# Mutating a nanobody against a rhodanese-like protein

The target is a rhodanese-like domain-containing protein from Roseobacteraceae.

Target sequence: MLEFLEIFVGDGQGLLVDARMPDVYAAATLPGAVNLPAQTLRADNPYRDDLLTALGVRNGDHAGAFDLMFFGAGADDQDAPNALRSLLETGYPATKLKYYRGGMDNWRALGLTVAGKL

Starting nanobody, numbered sequentially along its chain: QVQLQESGGGLVQAGGSLRLSCAASGYDFKPYFTGWYRQAPGKEREFVAAIRNGGRTDYADSVKGRFTISRDNAKNTVYLQMNSLKPEDTAVYYCAAILRDNLGLFYWGQGTQVTVSS

Here is the predicted structure of the unmutated complex.
Amino acid sequence: MLEFLEIFVGDGQGLLVDARMPDVYAAATLPGAVNLPAQTLRADNPYRDDLLTALGVRNGDHAGAFDLMFFGAGADDQDAPNALRSLLETGYPATKLKYYRGGMDNWRALGLTVAGKL
Amino acid sequence: QVQLQESGGGLVQAGGSLRLSCAASGYDFKPYFTGWYRQAPGKEREFVAAIRNGGRTDYADSVKGRFTISRDNAKNTVYLQMNSLKPEDTAVYYCAAILRDNLGLFYWGQGTQVTVSS
């Protein structure tokens, strides 16, 4: 688990993405994770295309898009699945999307270090 | 929490050069993405160039080879060097930034006018 995450993030092509709300992210998250709240990827967000550009998508071209590993609170949480679904709707390649279903619940249950204020 | 201030716009002859600056202020500013966008009258805002955490840069096809984005971390400032300017480059140029603690939240500057006369 830790070795895979170090390789995934360390290539500079992969992002470990917390799909939860910013306050929950700030309190405790996986080390090295960035926050991308699932709701910001919905089609009704007028800045969604700008966000896709930040993820490396250019005029619908996904060649430079980052590999993304999404997680949320745990296996029953919908934040990460909703974020993944939204990205697939934009044409984001499924081969660049990964899902850590266990999320924060599994990470804490394994006794692994969390980042954040709490 | 972050404020962005653009500078360096103005009037220039075709073939000329300008250097735009985007100075960031705010506590603990560590952007994931800083980029330049532009909007010409009657057109949608479009991506120009970006520099990301780790130093990766990206450019719109229309500006590749002519524009160079760079960053001075000590000054919290991102620069856009614009060479070989064309009348088609005339627009208001906006600096935008995203922090790692919410990739869905864009911080925008007020914009600086660039006018390229033939």
């Amino acid at each position: 688990m830790l070795e895979f995450l170090e390789i995934f993030v360390g290539d500079g092509q992969g992002l470990l993405v917390d799909a939860r709300m910013p306050d929950v992210y700030a309190a405790a998250t996986l080390p090295g994770a960035v926050n991308l709240p699932a709701q910001t990827l919905r089609a009704d967000n007028p800045y969604r295309d700008d966000l896709l550009t930040a993820l490396g998508v250019r005029n619908g071209d996904h060649a430079g898009a980052f590999d993304l590993m999404f997680f949320g609170a745990g296996a029953d949480d919908q934040d990460a699945p909703n974020a993944l679904r939204s990205l697939l709707e934009t044409g984001y390649p499924a081969t660049k999307l990964k899902y850590y279903r266990g999320g924060m619940d599994n990470w804490r249950a394994l006794g692994l270090t969390v980042a954040g204020k709490l | 929490q972050v404020q962005l201030q653009e500078s360096g716009g103005g009037l220039v002859q075709a073939g000329g050069s300008l250097r735009l600056s985007c100075a960031a202020s705010g506590y603990d500013f560590k952007p994931y993405f800083t980029g330049w966008y532009r909007q010409a009258p009657g057109k949608e805002r479009e991506f120009v160039a970006a520099i990301r955490n780790g130093g990766r840069t990206d450019y719109a096809d229309s500006v590749k080879g002519r524009f160079t984005i760079s960053r001075d971390n000590a000054k919290n400032t991102v620069y856009l060097q614009m060479n070989s300017l064309k009348p088609e480059d005339t627009a208001v140029y906006y600096c935008a930034a995203i922090l790692r603690d919410n990739l869905g939240l864009f911080y925008w500057g007020q914009g600086t006018q660039v006018t390229v006369s033939s």

Every structure and every change in binding described here comes from a computer model's assessment of predicted interfaces, not from experiment.

## Design 1

The nanobody takes three mutations: phenylalanine 33 to methionine, isoleucine 98 to leucine and aspartate 101 to valine. The calculation strongly disfavors them. In the parent sequence, Phe33 in CDR1 rests on the target's Ala54, which Ile98 in CDR3 only grazes, and Asp101 lies against the target's Tyr25. The mutant has no reliable binding pose, so the loss cannot be traced to any one change.

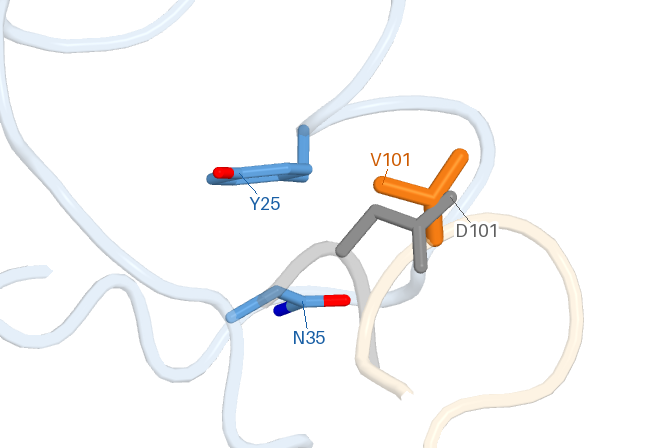
Aspartate 101 to valine, overlaid on the parent's pose near the target's Tyr25 and Asn35, with the old side chain gray, the new one orange and target residues blue. Each close-up shows one of several predicted models, with close polar atoms joined by dashes; a bond that most other predictions lack is treated as absent in the text.

## Design 2

Arginine 56 to phenylalanine, in CDR2, is strongly disfavored. The arginine lies against the target's Phe66 and donates a hydrogen bond to the backbone of the target's Gly64. A phenyl ring cannot make that bond, which may matter in this sequence, though the mutant's placement is too uncertain to tell.

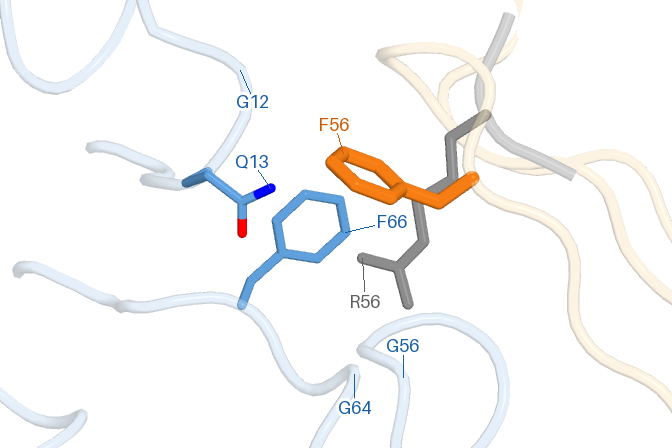
Arginine 56 to phenylalanine, with the target's Gly12, Gln13, Gly64 and Phe66.

## Design 3

Changing arginine 100 to lysine in CDR3 is disfavored by the calculation. Lysine keeps the positive charge, the contact with the target's Val34 and the backbone-to-backbone hydrogen bond with the target's Asn35. It loses arginine's hydrogen bond to the target's Gly32 backbone, although that alone need not explain the result.

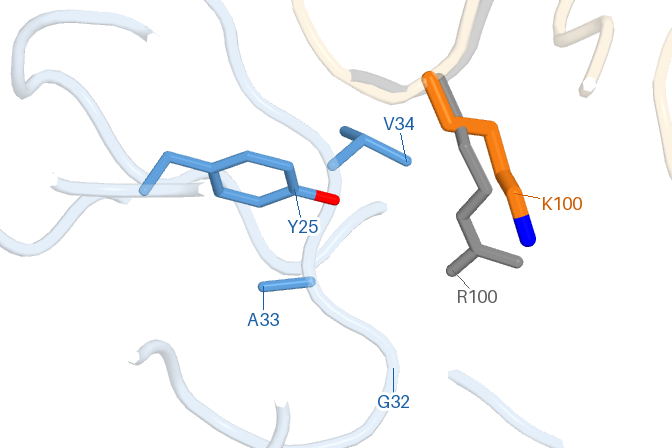
Arginine 100 to lysine, with the target's Tyr25, Gly32, Ala33 and Val34.

## Design 4

Phenylalanine 33 to methionine, now on its own, is strongly disfavored. The model no longer settles on a pose. The rigid ring presumably covers the small, helical Ala54 of the target better than a flexible chain can. This mutation alone is enough to cause a loss like that of design 1.

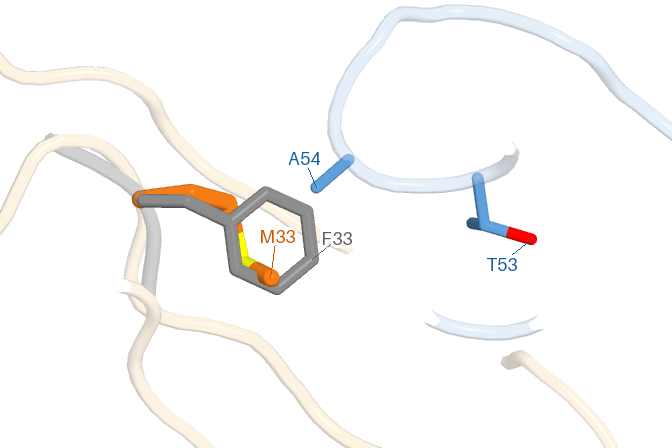
Phenylalanine 33 to methionine, overlaid on the parent's pose beside the target's Thr53 and Ala54.

## Design 5

Glycine 104 to alanine and phenylalanine 106 to leucine, both in CDR3, are strongly disfavored as a pair. Gly104 skims the target's Leu36, Pro37, Thr40 and Leu51, while Phe106 leans on the target's helix at Asp50 and Leu51. No dependable pose emerges. An added methyl group could crowd the loop, or leucine could cover too little of the helix.

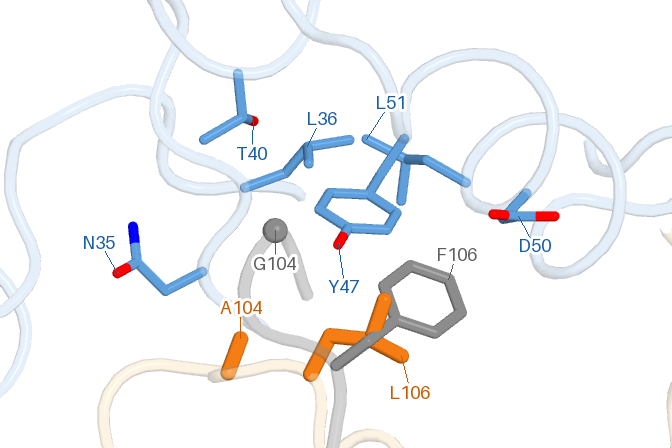
Glycine 104 to alanine and phenylalanine 106 to leucine, overlaid on the parent's pose near the target's Leu36, Thr40, Asp50 and Leu51.

## Design 6

This design combines arginine 56 to phenylalanine, arginine 100 to isoleucine and leucine 103 to isoleucine. The calculation comes out strongly against it. Leu103 lies along the target's strand from Val34 to Leu36 and, like Arg100, bonds backbone to backbone with the target's Asn35. Isoleucine branches close to the backbone and might disturb that pairing. However, the mutant cannot be placed reliably, and Phe56 alone already has that effect.

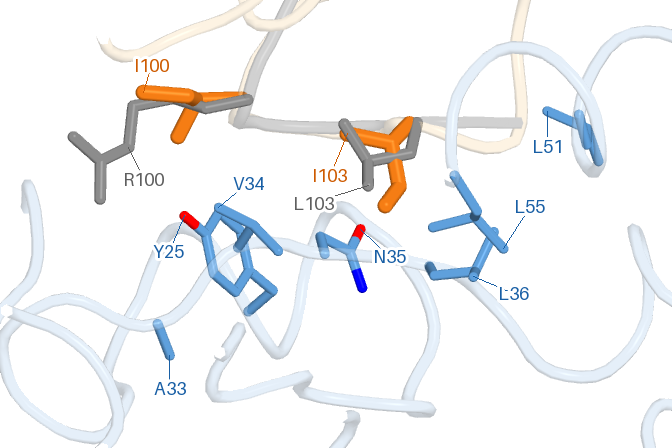
Leucine 103 to isoleucine and arginine 100 to isoleucine, with the target's Val34, Asn35 and Leu36.

## Design 7

Tyrosine 32 to phenylalanine, arginine 56 to phenylalanine and asparagine 102 to serine are together favored by the calculation, and this design becomes the parent sequence.

In CDR1, Tyr32 touches the target's Leu15 and Phe66. Phe32 keeps these contacts and also reaches the target's Val34, Ala54 and Leu55, suggesting that the ring settles further into this hydrophobic patch without a hydroxyl to bury. Phe56 gives up arginine's hydrogen bond but stays on the target's Phe66 and extends to its Gly12 and Gln13. Ser102 only brushes the target's Pro22 and Asn35, whereas asparagine rests on Pro22 and Pro37.

Nearby, the nanobody's Phe33 gains the target's Thr53, and its Arg52 trades hydrogen bonds to the target's Thr53 and Ala54 backbone for packing against Ala54 and Gly56. No single mutation can take the credit. Since Phe56 is disfavored alone, its effect appears to depend on the accompanying changes.

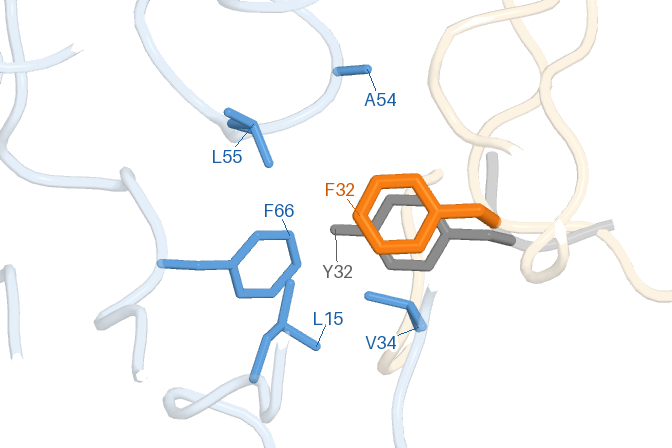
Tyrosine 32 to phenylalanine, with the target's Leu15, Val34, Ala54, Leu55 and Phe66.

## Design 8

With arginine 52 to tyrosine and aspartate 101 to glutamine, the design is strongly disfavored. In the new parent, Arg52 in CDR2 stretches across the target's Ala54, Gly56 and Phe66 and hydrogen-bonds to its Gly64 backbone. Tyrosine keeps only the Phe66 packing and bonds to the Ala54 backbone instead. The nanobody's Phe32 also loses the target's Ala54 and Leu55, and Phe33 loses the target's Thr53. Gln101 still touches the target's Tyr25, so the likelier cause is a ring at position 52 easing CDR1 off the helix.

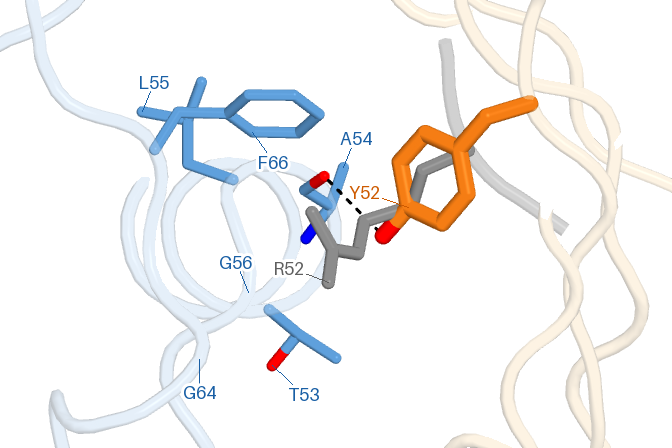
Arginine 52 to tyrosine, with the target's Ala54, Gly56, Gly64 and Phe66.

## Design 9

The mutations are phenylalanine 33 to tyrosine, arginine 52 to tyrosine and leucine 103 to arginine. They are strongly disfavored, and the pose becomes uncertain. Besides repeating Tyr52, the design adds a hydroxyl where Phe33 meets the target's Thr53 and Ala54, and a charge beside the target's Val34 and Leu36. Burying either polar group could be costly.

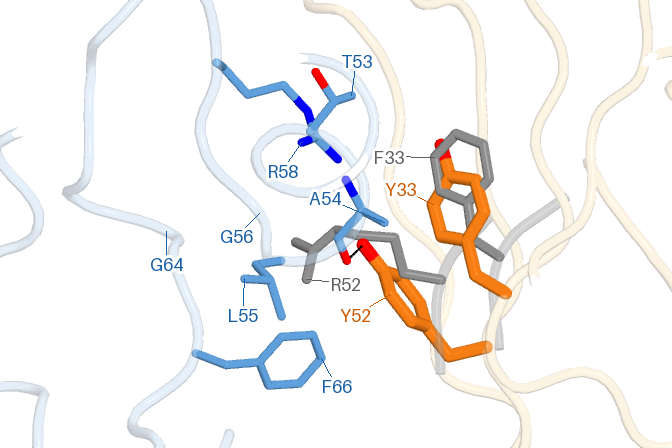
Arginine 52 to tyrosine and phenylalanine 33 to tyrosine, with the target's Thr53, Ala54, Gly56 and Phe66.

## Design 10

The calculation strongly disfavors aspartate 58 to asparagine with serine 102 to glutamine. The nanobody's Asp58, in CDR2, lies against the target's Arg58, so neutralizing it may remove a useful attraction. Glutamine also brings a longer chain to where serine just reaches the target's Pro22 and Asn35. Without a trustworthy pose, these effects cannot be separated.

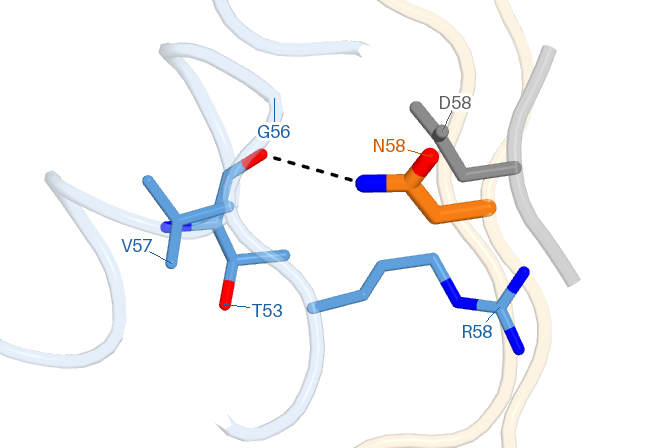
Aspartate 58 to asparagine, with the target's Thr53, Gly56, Val57 and Arg58.

## Design 11

Phenylalanine 32 to leucine, paired with serine 102 to tyrosine, is strongly disfavored. Leu32 retains only the target's Leu15, losing Val34, Ala54, Leu55 and Phe66. Tyr102 does rest on the target's Pro22, but CDR2 loosens: Arg52 leaves the target's Ala54, and Phe56 leaves the target's Gly12 and Phe66. The pattern suggests that position 32 needs a ring's breadth as well as hydrophobicity.

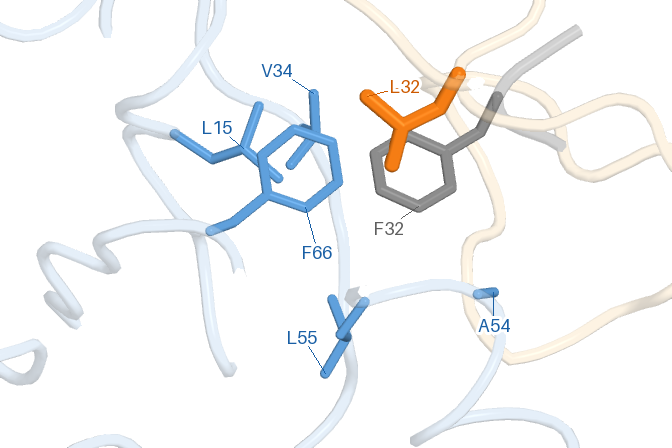
Phenylalanine 32 to leucine, with the target's Leu15, Val34, Ala54, Leu55 and Phe66.

## Design 12

Here the nanobody receives asparagine 53 to arginine, leucine 103 to arginine and glycine 104 to asparagine. The result is strongly disfavored, with no clear binding arrangement. Asn53 in CDR2 sits at the edge of the target's Leu15 and Phe66, while Leu103 and Gly104 face the target's strand around Leu36. All three replacements bring larger, polar side chains to mostly nonpolar surfaces, a plausible mismatch.

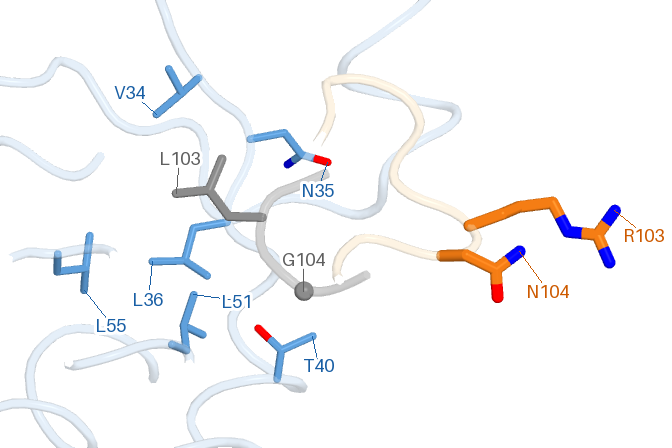
Leucine 103 to arginine and glycine 104 to asparagine, overlaid on the parent's pose near the target's Val34, Asn35, Leu36 and Thr40.

## Design 13

Phenylalanine 32 to leucine, arginine 52 to tyrosine and phenylalanine 56 to glutamine are strongly disfavored together. In the parent sequence, all three residues gather around the target's Phe66. Replacing them at once probably dismantles that cluster, although the model cannot position the mutant well enough to show it.

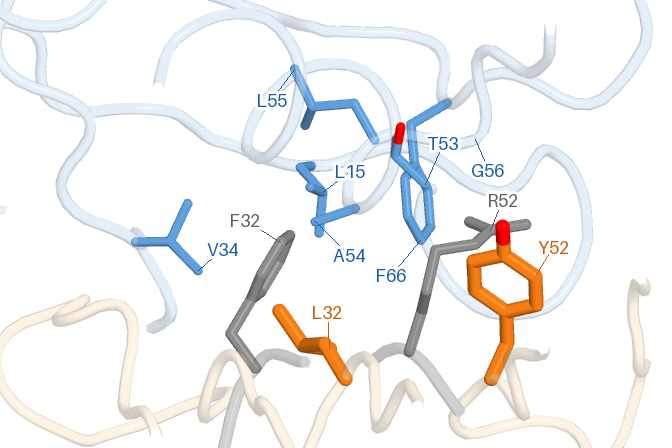
Arginine 52 to tyrosine and phenylalanine 32 to leucine, with the target's Leu15, Ala54, Leu55 and Phe66.

## Design 14

CDR3 takes isoleucine 98 to tyrosine, aspartate 101 to glycine and leucine 103 to phenylalanine. The calculation strongly disfavors the set and finds no convincing pose. Glycine removes the side chain that meets the target's Tyr25. The rings may be too bulky where Ile98 grazes the target's Leu51 and Ala54 and where Leu103 fits against the target's strand.

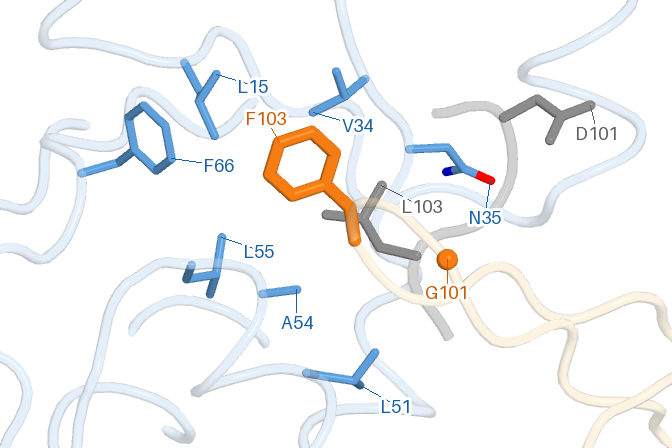
Leucine 103 to phenylalanine and aspartate 101 to glycine, with the target's Val34, Asn35, Leu51 and Leu55.

## Design 15

Leucine 103 to threonine is strongly disfavored by itself. The pose is again unresolved. Threonine is shorter, more polar and branched near the backbone, so it probably cannot match leucine's fit along the target's Val34, Asn35 and Leu36. Since designs carrying isoleucine, arginine or phenylalanine here are also disfavored, both shape and hydrophobicity may count.

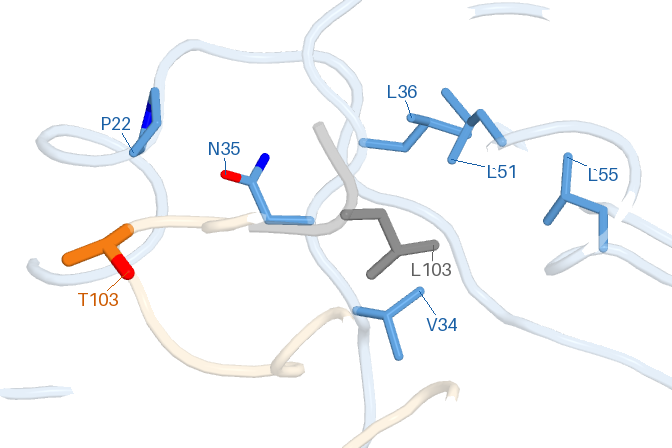
Leucine 103 to threonine, overlaid on the parent's pose beside the target's Val34, Asn35 and Leu36.

## Design 16

Arginine 52 to histidine with phenylalanine 56 to valine is strongly disfavored by the calculation. Like tyrosine, His52 touches the target's Phe66 and bonds to the Ala54 backbone, giving up the target's Gly56 and Gly64. Again Phe32 and Phe33 lose contacts with the target's helix, supporting the idea that a ring at position 52 unsettles CDR1. Val56, apparently too short, makes no lasting contact.

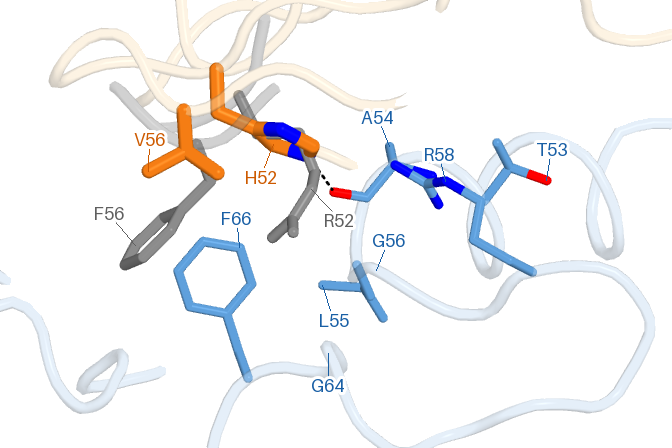
Arginine 52 to histidine and phenylalanine 56 to valine, with the target's Ala54, Gly56, Gly64 and Phe66.

## Design 17

Arginine 100 to lysine, made in the current parent sequence, is favored by the calculation and is carried forward. As in design 3, lysine keeps the target's Val34 and the backbone bond to Asn35 while losing the bond to the target's Gly32. The contacts therefore do not explain the opposite outcome. The sequences differ at nanobody positions 32, 56 and 102, so a mutation's predicted value can evidently depend on its background.

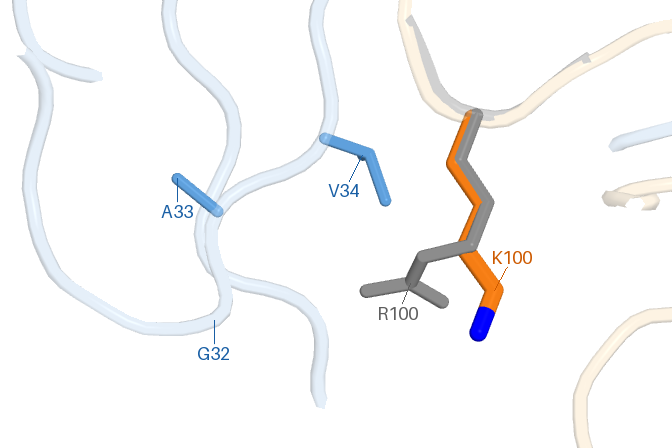
Arginine 100 to lysine, with the target's Gly32, Ala33 and Val34.

## Design 18

The calculation favors leucine 99 to serine together with serine 102 to asparagine, and both CDR3 mutations are kept. Restoring the original asparagine turns a glancing touch into packing against the target's Pro22 and Pro37. Neither leucine nor serine at position 99 makes sustained contact, so any effect there is probably indirect, perhaps through loop shape. The proline contacts are a plausible source of the gain, but neither mutation is tested alone.

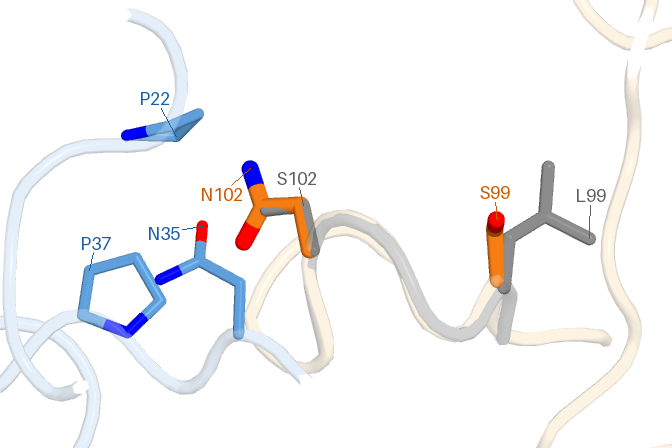
Serine 102 to asparagine and leucine 99 to serine, with the target's Pro22, Asn35 and Pro37.

## The resulting nanobody

Design 18 is the best overall. It is strongly favored over the starting nanobody, and its interface is predicted with confidence. It differs from the start by Phe32, Phe56, Ser99 and Lys100.

Final sequence: QVQLQESGGGLVQAGGSLRLSCAASGYDFKPFFTGWYRQAPGKEREFVAAIRNGGFTDYADSVKGRFTISRDNAKNTVYLQMNSLKPEDTAVYYCAAISKDNLGLFYWGQGTQVTVSS

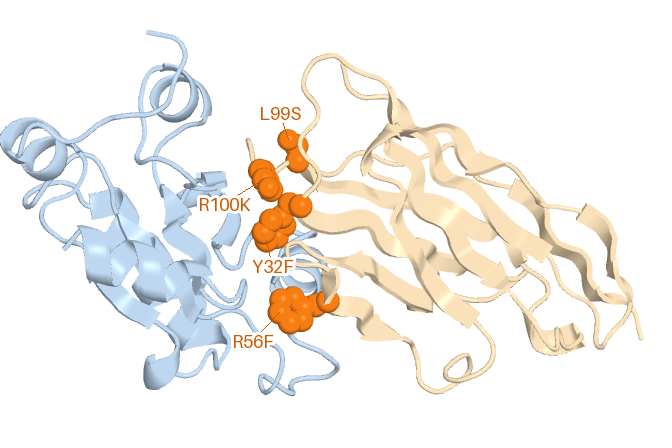
The final complex, with the target pale blue, the nanobody pale orange and the side chains that differ from the start as orange spheres.

## What the predictions favor against this target

The predictions favor aromatic cover for the target's hydrophobic patch. The nanobody's Phe32 spans Leu15, Ala54, Leu55 and Phe66 there, and its Phe56 covers the neighboring Gly12, Gln13 and Phe66, though Phe56 is favored only in combination. The target's helix meets further rings: Phe33 at Thr53 and Ala54, framework Phe47 at Thr53, and Phe106 at Asp50 and Leu51. The best design also keeps a long, flexible arginine at position 52 and an aspartate at position 58, facing the target's Arg58.

Along the target's Val34 to Leu36 strand, the predictions favor a CDR3 that pairs its backbone with Asn35 through positions 100 and 103. They prefer leucine at 103 and, depending on the background, lysine or arginine at 100. The nanobody's Asp101 and Asn102 cover the target's Tyr25 and adjacent prolines.

The clearest changes to avoid are methionine at nanobody position 33 and threonine at 103, each disfavored alone. Combined mutations also argue against leucine at 32, a ring at 52, and enlarging Gly104. Because a mutation's outcome can reverse in a new parent sequence, each is best judged alongside its neighbors.